# Side-chain changes in a minibinder against glutaredoxin 2

The target is glutaredoxin 2 from Exiguobacterium.

Target sequence: MMPSKEHTTLTLYSRPGCTLCEEAAFLLDFVLDEFPDWTFEEVNIEEDAALSLRFLYEIPVVMHQSEIWSYGKFETETIRNRLLEKS

Starting minibinder: NEEEKLKKKIEKEEKKIEKKLDKVAKKLGMSKRQKRSLRRMAKFLARIARSVGILEKFERAVEEHSGAASPRAFITAILETPFRLKEEAEAAAQ

Structure prediction before any mutation:
Amino acid sequence: MMPSKEHTTLTLYSRPGCTLCEEAAFLLDFVLDEFPDWTFEEVNIEEDAALSLRFLYEIPVVMHQSEIWSYGKFETETIRNRLLEKS
Amino acid sequence: NEEEKLKKKIEKEEKKIEKKLDKVAKKLGMSKRQKRSLRRMAKFLARIARSVGILEKFERAVEEHSGAASPRAFITAILETPFRLKEEAEAAAQ
């Protein structure tokens, strides 16, 4: 039985018009090219008041399950190291 | 009105870049994720652009590296370009 997809899916919390979020998205795609079993999904925090309250000042936020791996300026090496630890 | 004209120029240049990226992607046999990464770079630059010049510089970088040996070599070669162009635009605004 293959592992659950959620074990290899990251969540990028963002909003429209967020320049740092756009930057994080293309850097995350680039990093995940090295990890073909992994993918990410974008979540627009403006569509959920609870998410906005939680993340408004922290976006872009990269999360794996319930653990924040990165917030604010995307750090490629931080994400790559976390992925290597899970490999 | 002037802002709308600038937005249309930027959109036109962004689409021109996407066509060039599609040609490079086909030539090198890029994956869907690799193609998406390149399109996201173009969209990022279009969002921060205050003139078409930033996009024209990125277009030239795409052309300069179009002879890369592999998809990874191409992407690696142009990866820092959006950041360099963003920094140049911010410095010029001070």

None of these binders was made or assayed, and every structure and binding effect described is a prediction.

## R47M

With R47M, in binder helix 2, the modelled interface improved greatly. The arginine had lain against target G17 and E22, forming a salt bridge with the latter. Methionine kept both neighbours and also reached target T19, while binder R40 and K43 settled against E22. A flexible, uncharged chain may suit this patch better than a charged tip, especially with a lysine nearby to partner the glutamate. The mutant became the reference.

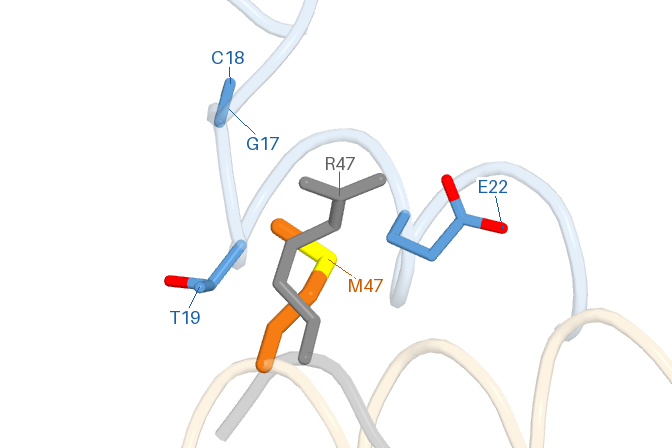
R47M beside target G17, C18, T19 and E22, with the old side chain gray, the new one orange and target residues blue. In every panel, a dashed line is a polar contact in that particular model; some don't hold up in repeat predictions, and the text doesn't count them.

## R33E and F44L

Making R33E and F44L together in helix 2 brought a large predicted loss, and no reliable pose emerged. Binder R33 had rested on target D29 and L32 and hydrogen-bonded to the backbone of L32 and W38; binder F44 had covered target E23 and F26. Glutamate could be repelled by D29, and leucine offers less surface than a ring, so either change might have been responsible.

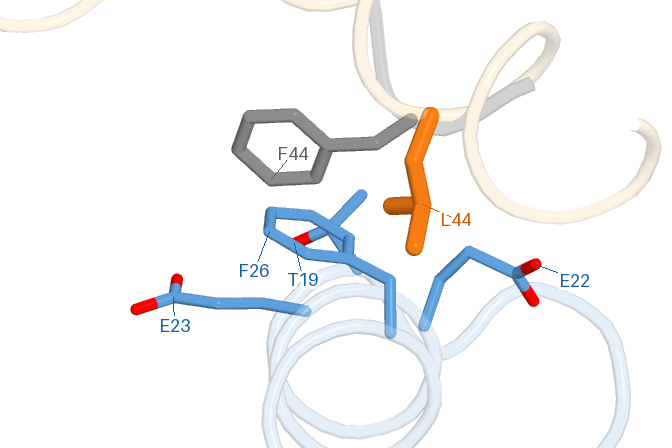
F44L near target T19, E22, E23 and F26, with the mutant overlaid on the reference pose.

## K43Q and L79M

The mutant combining K43Q in helix 2 with L79M in helix 4 underperformed badly in silico. Binder K43 had formed a salt bridge with target E22, which glutamine only grazed. Methionine at 79 kept the leucine's contact with target F30 and added F26. The missing charge pair seems the likelier cause, although the changes were not separated.

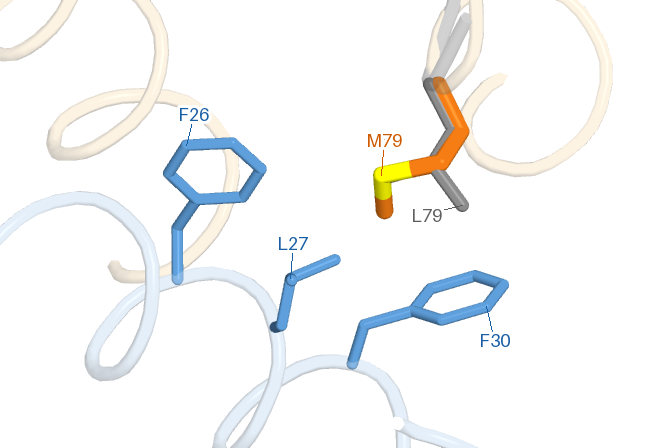
L79M beside target F26, L27 and F30.

## R40W and I48T

Computed binding fell steeply with R40W and I48T, both in helix 2. Binder R40 had done double duty, packing against target E22, A25 and F26 while forming salt bridges with D29 and E42. Tryptophan is bulky and cannot supply that charge, and threonine would offer target T19 less nonpolar surface than binder I48 had. These remained conjectures, since the mutant could not be placed with confidence.

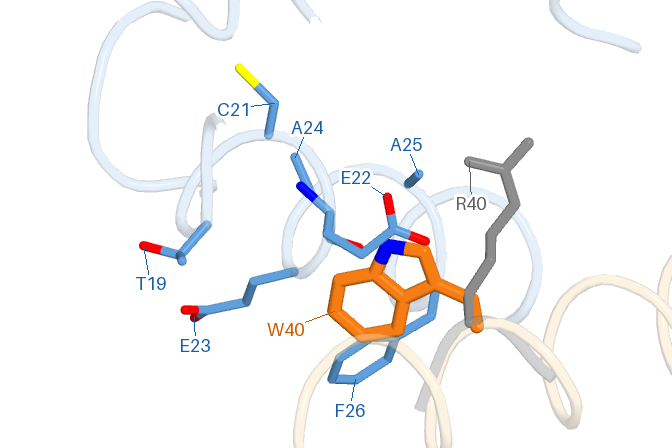
R40W near target T19, E22, A25 and F26, with the mutant superimposed on the reference pose.

## R40L and I48L

R40L with I48L was far inferior by the score, and its binding position was uncertain. Leucine at 48 preserved the size and hydrophobicity of the isoleucine that had touched target T19, though with different branching. Leucine at 40 could not pair with target D29 or E42, making it the more suspect change.

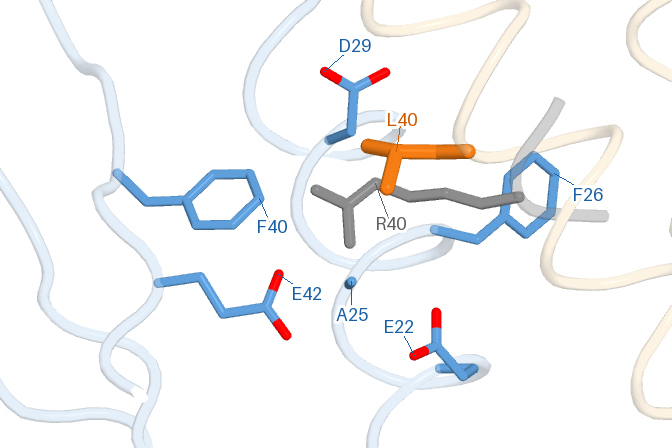
R40L among target E22, A25, F26, D29, F40 and E42.

## R36K

The single change R36K, in helix 2, caused a large predicted loss. Arginine had formed a salt bridge with target D29, whereas lysine scarcely reached it. Because the charge was conserved, the result suggested that geometry mattered: arginine is longer, and its flat guanidinium group can engage a carboxylate in ways that a lysine amine cannot.

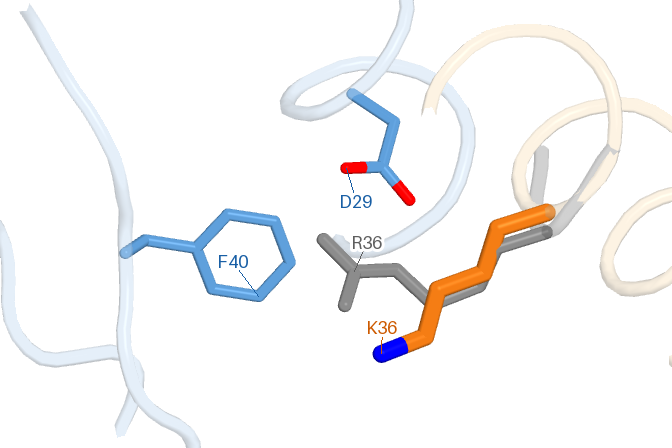
R36K beside target D29 and F40.

## R40F and R72Y

The modelled interface deteriorated severely under R40F and R72Y, leaving no trustworthy pose. Binder R72, in helix 4, had lain on target F30, hydrogen-bonded to its backbone and formed salt bridges with D33 and E34. Aromatic rings might preserve some packing, but neither could replace the charge pairs that R40 and R72 had made with this acidic surface.

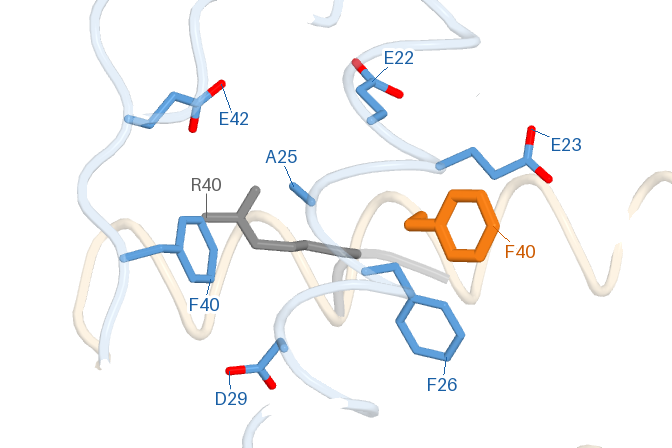
R40F among target E22, E23, A25, F26, D29, F40 and E42.

## M47L and F83V

Computed binding went down with M47L and F83V. Leucine at 47 still touched target T19 and E22 but lost G17, and the salt bridge from binder K43 to E22 disappeared. In helix 4, F83 had covered target E23, F26 and L27, while valine merely brushed the first two. Binder L79 picked up L27 and binder K86 paired with E23, apparently too little to compensate for the shorter side chains.

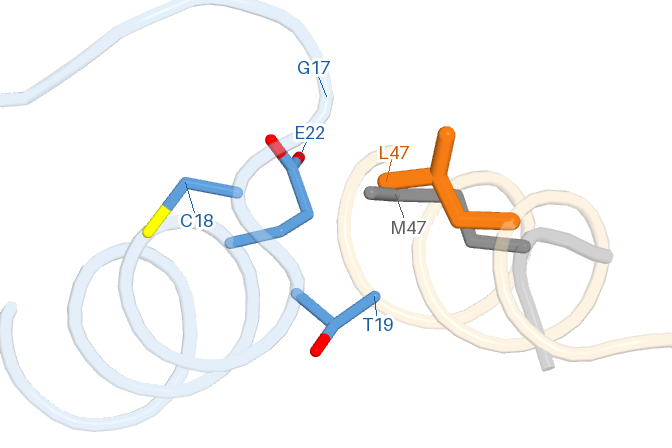
M47L beside target G17, C18, T19 and E22.

## P82F

P82F, in helix 4, underperformed the reference in silico. Phenylalanine contacted target F26 just as proline had, but the neighbouring binder F83 lost its hold on target E23 and F26. The new ring may have displaced useful packing rather than adding to it. Salt bridges gained from binder R33 to target D29 and binder K86 to target E23 did not offset the loss.

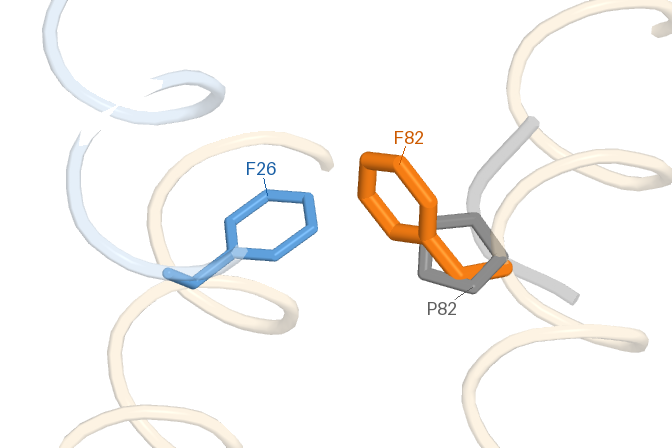
P82F beside target F26.

## S37E and K43R

A large predicted loss followed S37E and K43R in helix 2, and the complex had no dependable arrangement. Binder S37 had hydrogen-bonded to the backbone of target F26, so glutamate would put a longer, negative chain into close quarters near target D29. Arginine at 43 could in principle have kept the salt bridge to target E22, but its own effect was unresolved.

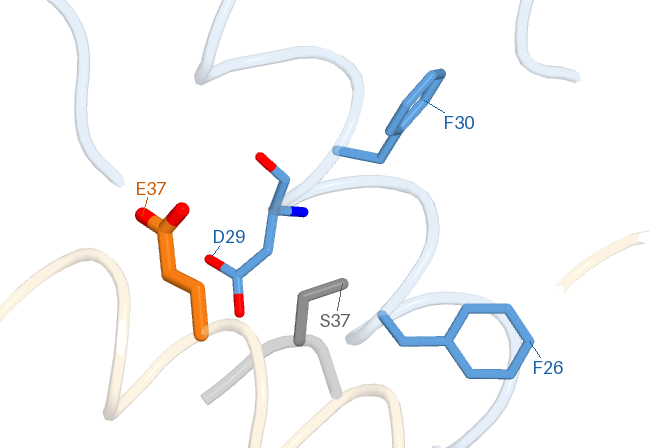
S37E near target F26, D29 and F30, with the mutant overlaid on the reference pose.

## R33Y

On its own, R33Y sent computed binding sharply down and left the pose in doubt. Binder R33 had reached past target D29 to hydrogen-bond with the backbone of L32 and W38. A rigid tyrosine with a single hydroxyl probably could not reproduce that arrangement. This mutant showed that replacing R33 could be costly even with binder F44 intact.

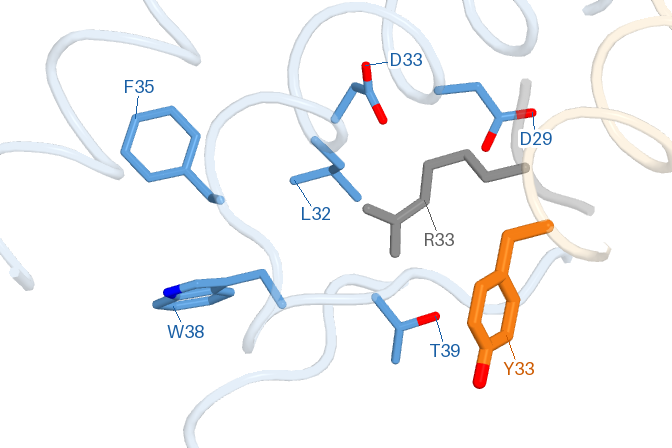
R33Y near target D29, L32, D33 and W38, with the mutant superimposed on the reference pose.

## R40L and F83Y

The pairing of R40L with F83Y was much inferior by the score and yielded no convincing pose. Leucine again removed the charge facing target D29 and E42, while tyrosine added a hydroxyl to the ring that had packed on target E23, F26 and L27. Every replacement of binder R40 had fared poorly, pointing to a need for arginine, although each had come with a second change.

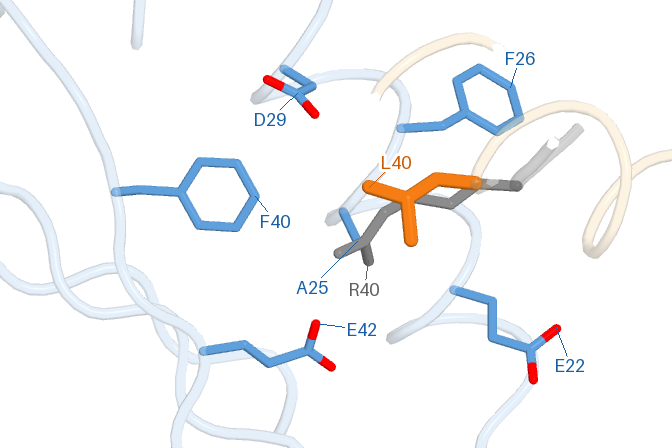
R40L among target E22, A25, F26, D29, F40 and E42.

## M47L and R72A

With M47L and R72A, the mutant underperformed by a wide margin in silico and could not be positioned reliably. Alanine at 72 had no means of keeping the arginine's bonds to target F30, D33 and E34. Leucine at 47 had earlier accompanied a milder loss, which hinted that removing binder R72 did much of the damage here.

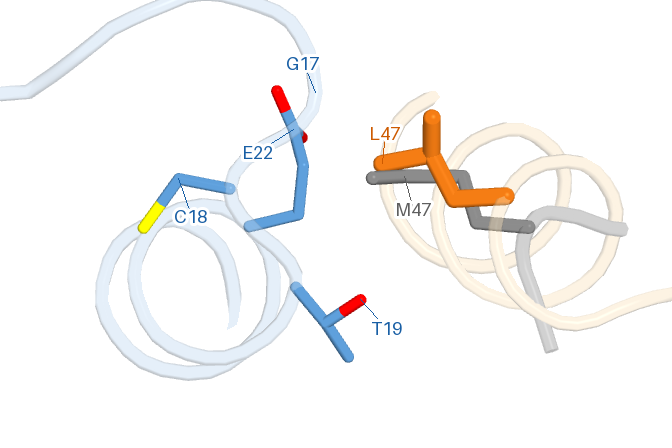
M47L beside target G17, C18, T19 and E22.

## M30L and S37G

M30L and S37G together produced a predicted gain. Binder position 30, in a loop, made no lasting target contact as either residue. At 37, the serine's hydrogen bond to the backbone of target F26 gave way to one from the glycine backbone to target D29. Binder L38 and M41 now packed on target F30, and binder F44 on target E22, although binder R72 lost its salt bridge to target E34. Removing the side chain may have let helix 2 sit closer, but the loop change could also have contributed. Both were carried into the new reference.

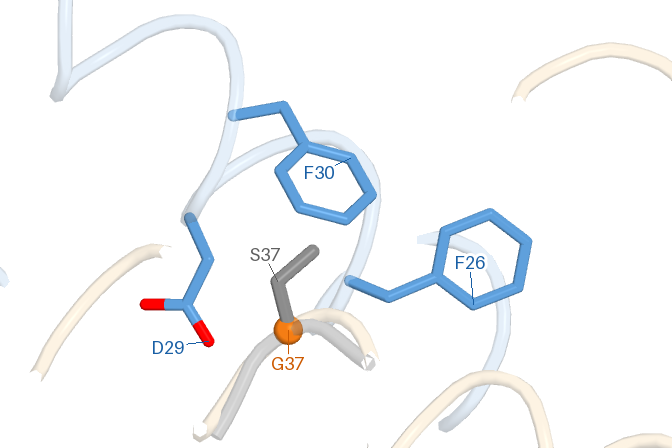
S37G beside target F26, D29 and F30.

## A69S and I75A

The modelled interface deteriorated greatly with A69S and I75A. Binder position 69, in a loop, had no persistent target contact before or after. In helix 4, I75 had rested on target F30; alanine touched both F26 and F30, but in a shifted pose. Binder R40 lost target F26 and its salt bridge to D29, and binder Q34 lost its hydrogen bond to target D33. Position 75 may need enough bulk to hold the helices in register on the target.

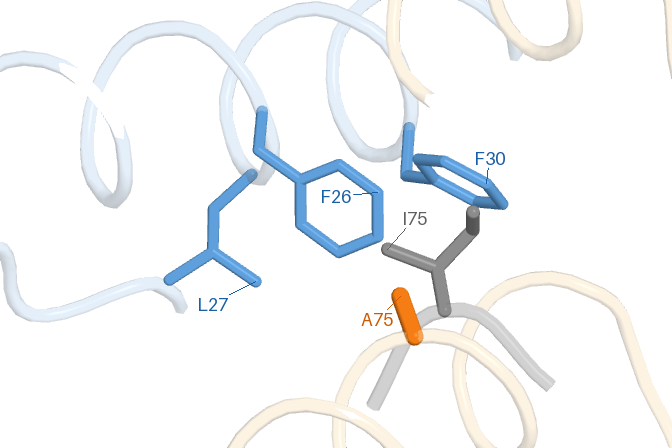
I75A beside target F26, L27 and F30, with the reference binder overlaid on the new pose.

## R33V and R36A

R33V with R36A brought a heavy predicted loss and no credible pose. These helix 2 arginines had flanked target D29, with R33 also bonding to the backbone of target L32 and W38. Short nonpolar chains could do neither job, consistent with the earlier single changes at both positions.

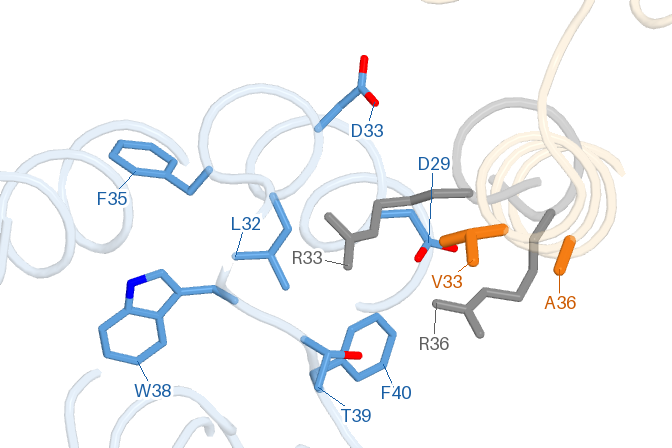
R33V and R36A near target D29, L32, D33 and W38, with the mutant superimposed on the reference pose.

## I75T and P82A

The mutant carrying I75T and P82A in helix 4 outperformed the reference in silico. Threonine, β-branched like isoleucine, stayed on target F30, while alanine gave up the proline's contact with target F26. Binder R72 regained its packing and backbone hydrogen bond at target F30 and its salt bridge to E34; binder L38 and M41 left F30, and binder F83 left target E23. Threonine may have made room for R72, or alanine may have favored a more regular helix. The pair became the reference, with neither change individually credited.

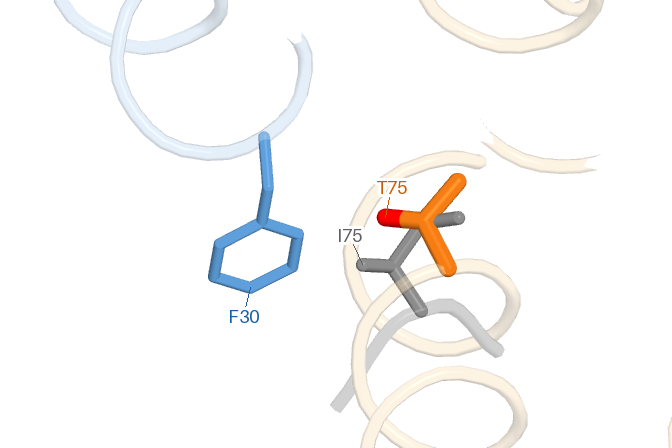
I75T beside target F30.

## E18V and V52P

Computed binding was essentially unchanged by E18V in helix 1 and V52P in helix 3. Neither binder position made sustained contact with the target before or after, which probably explained the indifference. The reference was retained.

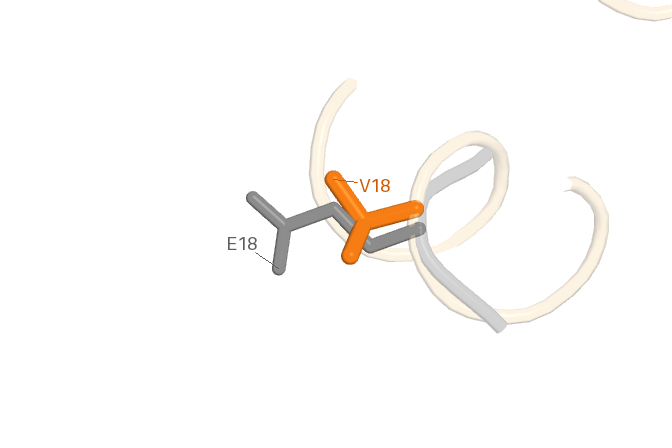
E18V, with no target residue near enough to be drawn.

## The resulting design

The best design combined M30L, S37G, R47M, I75T and P82A. It was far superior to the starting binder by the score, and its interface was predicted with confidence.

Final sequence: NEEEKLKKKIEKEEKKIEKKLDKVAKKLGLSKRQKRGLRRMAKFLAMIARSVGILEKFERAVEEHSGAASPRAFTTAILETAFRLKEEAEAAAQ

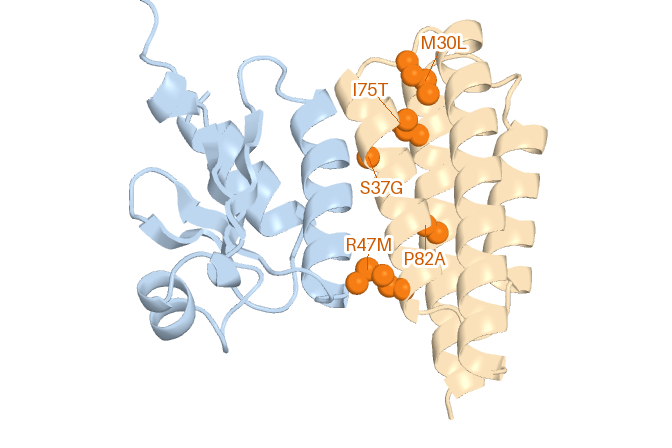
The final complex, with the target pale blue, the binder pale orange and side chains differing from the start as orange spheres.

## What this target asks of a binder

The predictions favored positive side chains around an aromatic centre, presented by binder helices 2 and 4. Arginine was preferred at binder 33, for the backbone of target L32 and W38, and at 36, for target D29, where even lysine fell short. Paired changes also supported keeping R40 for target D29 and E42, R72 for target D33 and E34, and K43 for target E22.

Target F26, L27 and F30 were covered by binder M41, F44, T75, L79 and F83, though the need for each was not tested singly. Beside target G17 and T19, methionine at binder 47 gave the clearest individual predicted gain. Glycine at 37, threonine at 75 and alanine at 82 were favored as members of pairs.

The models argued against neutralizing the interface arginines, placing acids near target D29 or crowding binder 82 with a ring. More tentatively, they disfavored trimming binder 75 to alanine or shrinking the phenylalanines at 44 and 83.